The target is the bacterial transcriptional regulator MraZ.

Target sequence: MFFGEYEHNIDDKGRVIMPAKFREDLGMVFYVTKGLNNCLFVYPKEAWEKRIEELGRLGDNQEQVRRFKRIFFSNASQNVLDKQGRVVITPKLRQEASLTKEIVFIGVNDHIEIWDAKNWEEYINMDDETYETLASYLDNPQL

Starting minibinder sequence: SSAEKLMAAMRRINELYLQKLEELMAELIAEGYDEDSDEFWDIVRGKMQEFWEAQIEELIEELEQ

The two are predicted to dock like this:
Amino acid sequence: MFFGEYEHNIDDKGRVIMPAKFREDLGMVFYVTKGLNNCLFVYPKEAWEKRIEELGRLGDNQEQVRRFKRIFFSNASQNVLDKQGRVVITPKLRQEASLTKEIVFIGVNDHIEIWDAKNWEEYINMDDETYETLASYLDNPQL
Amino acid sequence: SSAEKLMAAMRRINELYLQKLEELMAELIAEGYDEDSDEFWDIVRGKMQEFWEAQIEELIEELEQ
Repeated sequence: MFFGEYEHNIDDKGRVIMPAKFREDLGMVFYVTKGLNNCLFVYPKEAWEKRIEELGRLGDNQEQVRRFKRIFFSNASQNVLDKQGRVVITPKLRQEASLTKEIVFIGVNDHIEIWDAKNWEEYINMDDETYETLASYLDNPQL
Repeated sequence: SSAEKLMAAMRRINELYLQKLEELMAELIAEGYDEDSDEFWDIVRGKMQEFWEAQIEELIEELEQ
């Protein structure tokens, strides 16, 4: 399980330290994909397999679903931590998330999110939604 | 089902990835590379990315069937 917020710097080769708190549950081999809102999602093996299963349950007869799967898989990378606990984010994925030098790792229970630090700050401070407003949507009985 | 086929393909890719990773690291160590070095991990990541991309390209082609 992943919780908390950790800020790190990415270097010119796309190397960044994986927060030490995340390494045990993440494992040595993990998956990085394009996320939502110009971020990246990072999955340990089990969470990755669940996402693949969920994608496989979507109807293959819809072009929009097949197109989404192609984008999702073509942006995915399998990664390893080196002995110093670093990950390399590919140039393609850095571009997809608009990453600059300062990035933020966010624990979101079953996966990790990687954000550009400025984009994360703007995201959590959106003027049209407050924390209380967002919390009110949780009373919706939708699964 | 489609979901079962996708899952089987992905588990097979992951198993092959782990096997190739172990073999590659062992080969580099036997050649005298230092697993604490950036050079070692640059090679590992580069070759494993090539392997991953080839496997994913095949998977995407199967999805077009």

All structures and outcomes here are computed predictions rather than measurements, and real binding may differ.

Round 1 makes the substitution A3V, near the start of the binder's first helix, and predicted affinity is essentially unchanged. Valine rests against target G56 and R57 just as alanine does, so the extra bulk finds no new partner. Small gains and losses elsewhere along the helix appear to cancel. The starting sequence remains the working design.

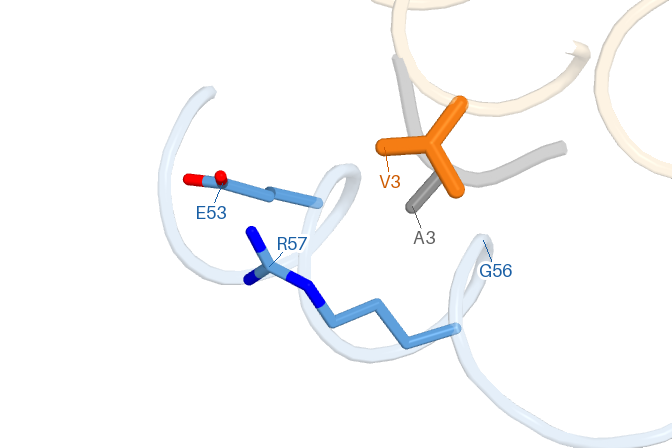
A3V beside target E53, G56 and R57, with the old side chain in gray, the new one in orange and target residues in blue. Throughout, dashed lines are the polar contacts of just the one model drawn; the text goes by what most predictions agree on, which may be fewer bonds.

In round 2, W41K in the second helix is predicted to destabilize the complex severely. The tryptophan lies against target M28, V80, D82 and K83, whereas the lysine variant cannot be placed reliably on the target. A thin, charged chain is probably a poor replacement for a broad ring covering partly nonpolar surface. W41 stays.

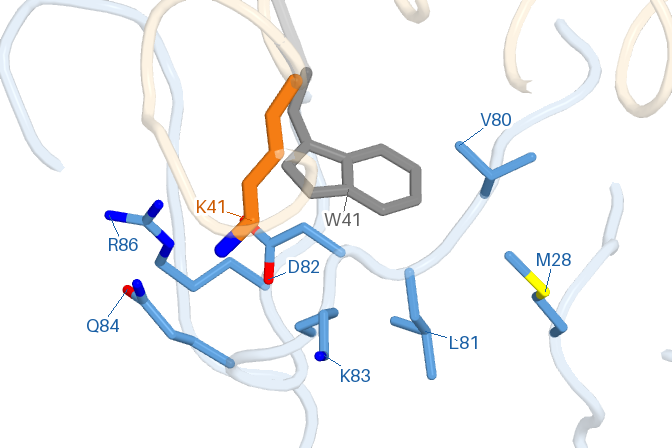
W41K laid onto the earlier design's pose, near target M28, V80, D82 and K83.

Round 3 tests E35R, in the loop between the helices, and predicted affinity is lower. The glutamate forms a salt bridge with target K83, while arginine makes no lasting contact with the target. Reversing the charge likely turns an attraction into a repulsion, and the substitution is dropped.

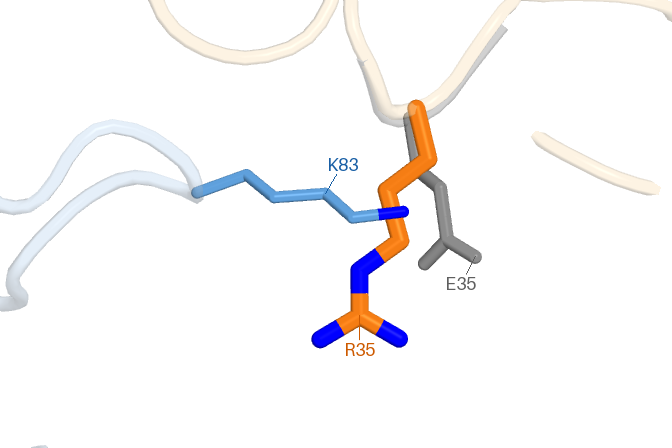
E35R in the binder's loop, with target K83.

With Q49T in round 4, the modelled interface holds level. This second-helix glutamine only brushes target S77 and T90, so there seems little to lose when the shorter threonine falls out of reach. The working design keeps Q49.

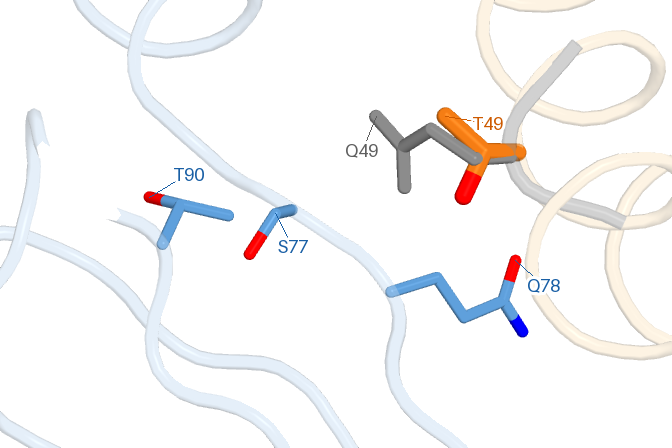
Q49T alongside target S77, Q78 and T90.

Round 5 places M7W in the first helix, which is expected to reduce affinity. Methionine fits against E49, I52 and E53 on a target helix, but tryptophan retains only E53. Binder Y17 also loses its hydrogen bond to the backbone of target Q78. The rigid ring apparently cannot follow a surface that the flexible methionine can, and M7 is retained.

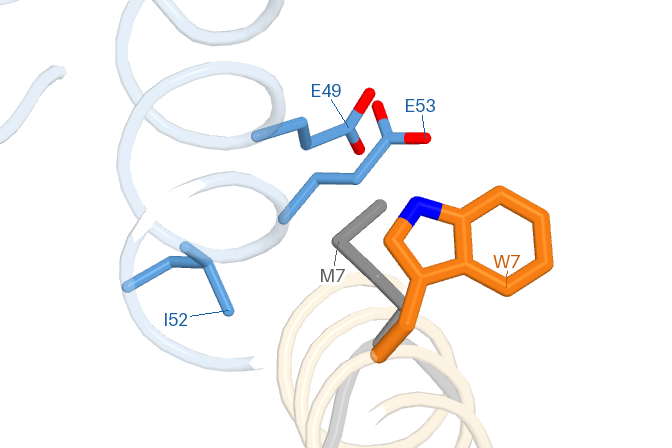
M7W facing target E49, I52 and E53.

The variant of round 6, R11P, is predicted to bind more weakly. Both residues merely graze target E49, so direct contact does not explain the result. Proline lacks the backbone NH that a helix needs and may distort the first helix. Consistent with a wider disturbance, binder Y17 loses its hydrogen bond to target Q78, and binder I56 and I60 part from target F73 and R70, respectively. The proline is discarded.

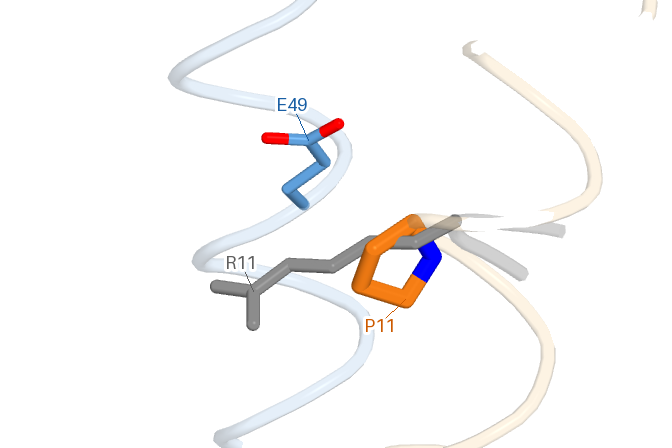
R11P near target E49.

Round 7 introduces D38W early in the second helix, and the modelled interface deteriorates. Aspartate forms salt bridges with target R15 and R86. Tryptophan lies against the same arginines but cannot balance their charge. Although other contacts come and go, the result suggests that this basic patch favors an acid over added surface. D38 remains.

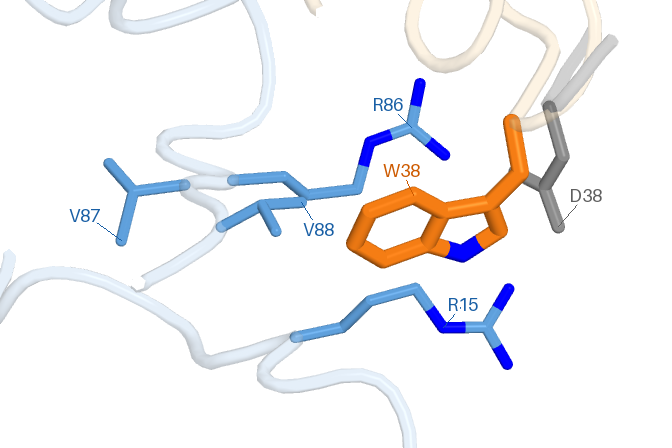
D38W with target R15, R86, V87 and V88.

In round 8, W52K is expected to reduce affinity sharply. From the middle of the second helix, the tryptophan contacts target Y31, A76, S77 and Q78 and donates a hydrogen bond to the A76 backbone. With lysine, no dependable bound arrangement emerges. The indole ring probably serves as an anchor by combining a broad face with a precisely directed NH, and it stays in place.

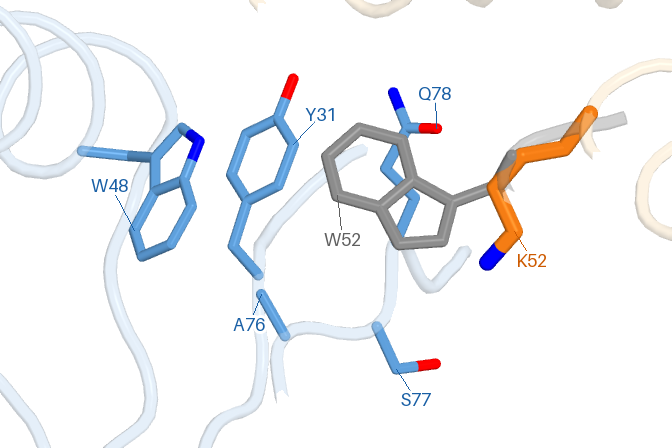
W52K among target Y31, W48, A76, S77 and Q78.

Round 9 makes L59S, late in the second helix, and is predicted to destabilize the complex. Leucine belongs to a nonpolar cluster around target F73, and the small, polar serine gives up that contact. Binder I60 and L63 lose F73 too, which suggests that the members of the cluster support one another. The working design keeps L59.

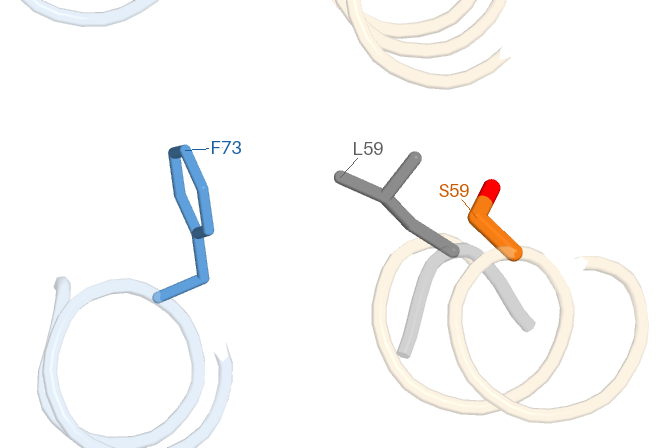
L59S next to target F73.

Round 10 introduces N14H in the first helix, and the modelled interface improves. Asparagine offers a hydrogen bond to target Y31. Histidine preserves it, adds a bond to target Q78 and settles against target Y31 and K45. This combination of polar contact and packing seems to outweigh the separation of binder M10 from target F73 and of binder I60 from target R70. N14H enters the working design.

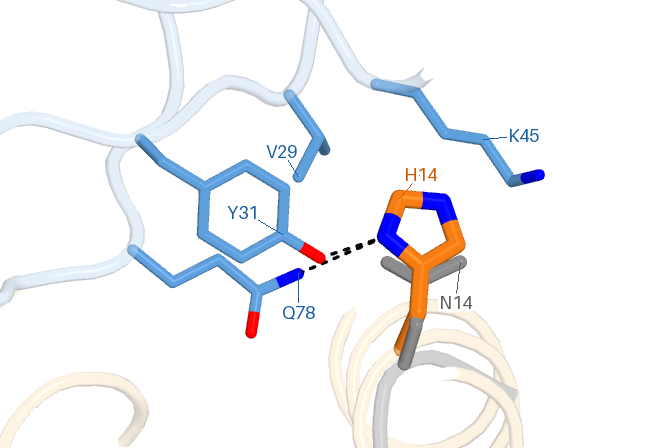
N14H among target V29, Y31, K45 and Q78.

In round 11, R45Q in the second helix is expected to enhance affinity. Arginine forms a salt bridge with target D82, bonds to the backbone of target R86 and touches target V88. Glutamine gives up D82 but keeps the others and adds a hydrogen bond to the backbone of target V80. An amide both donates and accepts hydrogen bonds, which may suit this exposed backbone.

The surroundings shift as well. Binder D36 and D42 gain salt bridges with target K83 and R15, respectively, and binder Q49 meets target T90, while binder M25 and W41 lose some packing. The benefit may therefore be partly indirect. R45Q is carried forward with N14H.

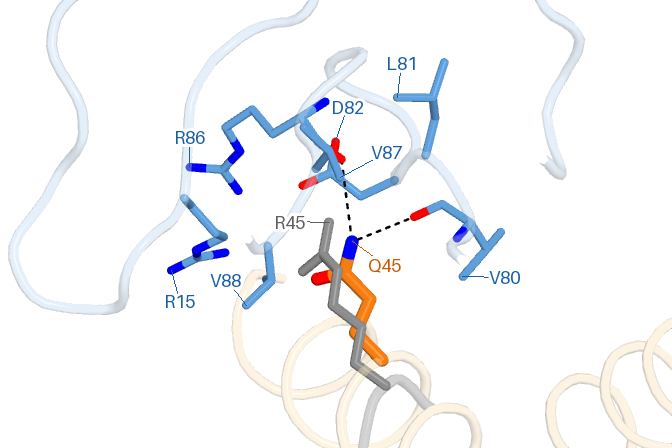
R45Q with target V80, D82, R86 and V88.

Round 12 tests S2N at the tip of the first helix, and predicted affinity stays about the same. In the working design, serine only skims target G56, whereas asparagine forms a hydrogen bond with target D60. Such a peripheral bond may be worth little because water competes for both partners. S2 is kept.

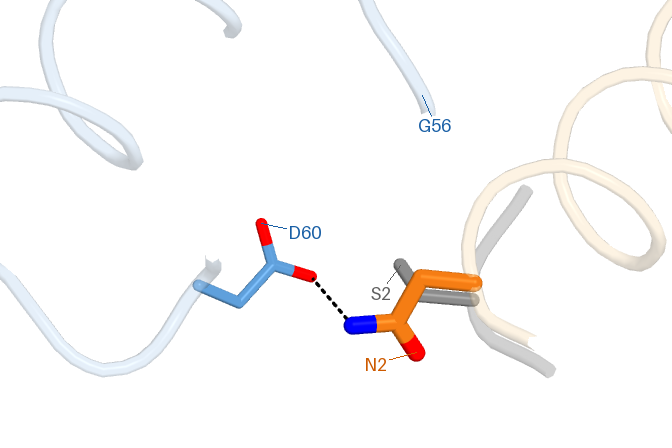
S2N near target G56 and D60.

With H14Q in round 13, the binder is predicted to bind more weakly. Histidine's hydrogen bonds to target Y31 and Q78 and its close packing give way to glancing contacts with target Y31, K45, E49 and Q78. Polarity alone appears insufficient here unless the side chain settles where it can bond. The working design retains histidine.

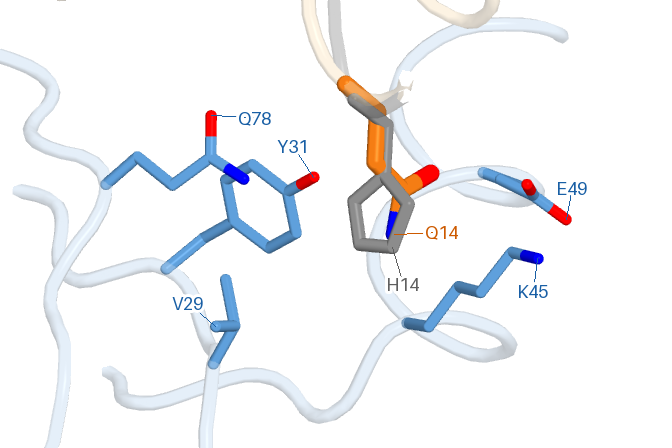
H14Q amid target V29, Y31, K45, E49 and Q78.

Round 14 makes A3E, which leaves the predicted stability of the complex much as it was. Glutamate keeps alanine's contacts with target G56 and R57 and adds a salt bridge to R57, but it also comes up against the like charge of target E53. Attraction and repulsion plausibly offset each other, and A3 stays.

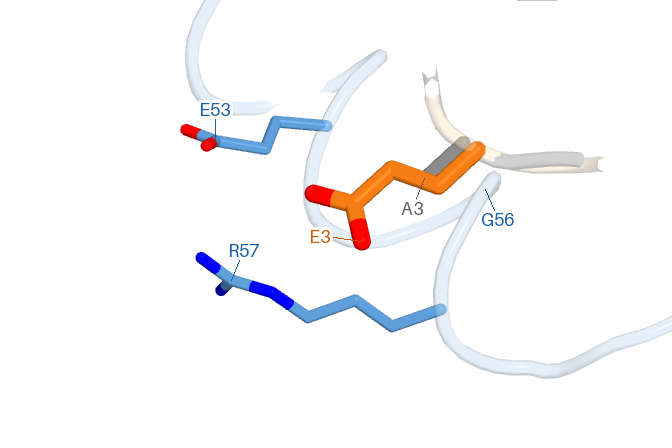
A3E beside target E53, G56 and R57.

In round 15, H14R gives a binder that is predicted to bind more tightly. Arginine lets go of target Q78 but maintains the hydrogen bond to target Y31 and the contact with target K45. It also reaches target V29, lying against it and bonding to its backbone. Its length and its hydrogen bond donors probably allow a fit that asparagine, histidine and glutamine do not achieve. R14 joins Q45 in the working design.

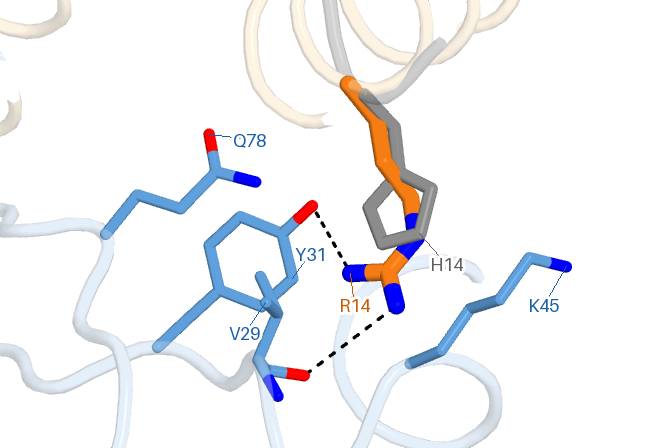
H14R with target V29, Y31, K45 and Q78.

Round 16 places L18P in the first helix, and predicted affinity is far lower. Leucine sits against target V29, a contact that proline fails to hold. Farther away, binder A3 loses its backbone hydrogen bond with target G56 and its contact with target R57, and binder M7 leaves target E49. New polar contacts from binder S2 and R14 do not compensate. The spread of these changes suggests that proline bends or loosens the helix, and the substitution is rejected.

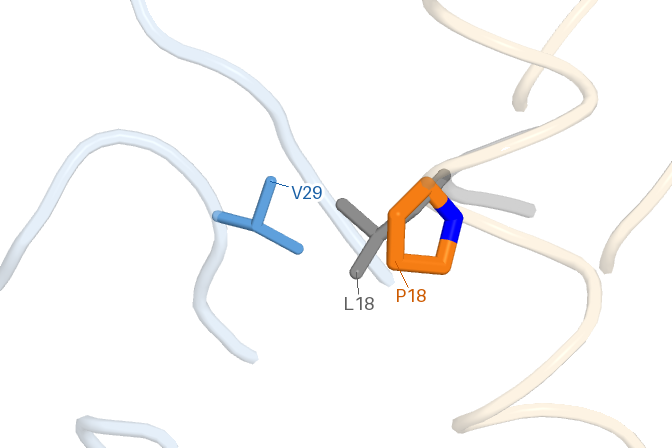
L18P opposite target V29.

The best design overall carries N14R+R45Q relative to the start, and its predicted affinity is far higher, with a confidently modelled interface.

Final minibinder sequence: SSAEKLMAAMRRIRELYLQKLEELMAELIAEGYDEDSDEFWDIVQGKMQEFWEAQIEELIEELEQ

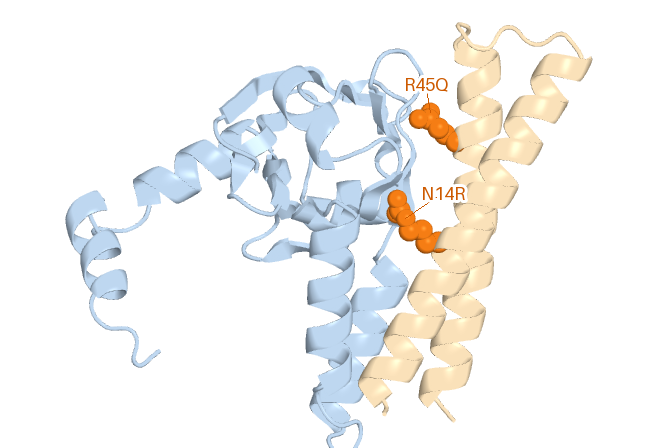
The whole final complex, with the target in pale blue, the binder in pale orange and the side chains of N14R+R45Q as orange spheres.

The predictions favor a binder that meets MraZ with large aromatic side chains at W41 and W52, the former against target D82 and K83 and the latter beside target Y31 and A76 to Q78. They also favor a flexible nonpolar residue at binder position 7 and an aliphatic cluster, including binder L59, around target F73. Acids at binder positions 35 and 38 complement target K83, R15 and R86. The modelled gains come from polar side chains that reach additional hydrogen bond partners: arginine does best of those tried at position 14, bonding to target Y31 and the V29 backbone, and glutamine at position 45 bonds to the backbone of target V80 and R86.

The substitutions tried at binder positions 2, 3 and 49 make little predicted difference. The changes to avoid, according to the models, are lysine in place of either tryptophan, loss of the acids at 35 and 38, a bulky ring at 7, glutamine at 14, a small polar residue at 59, and proline within the first helix.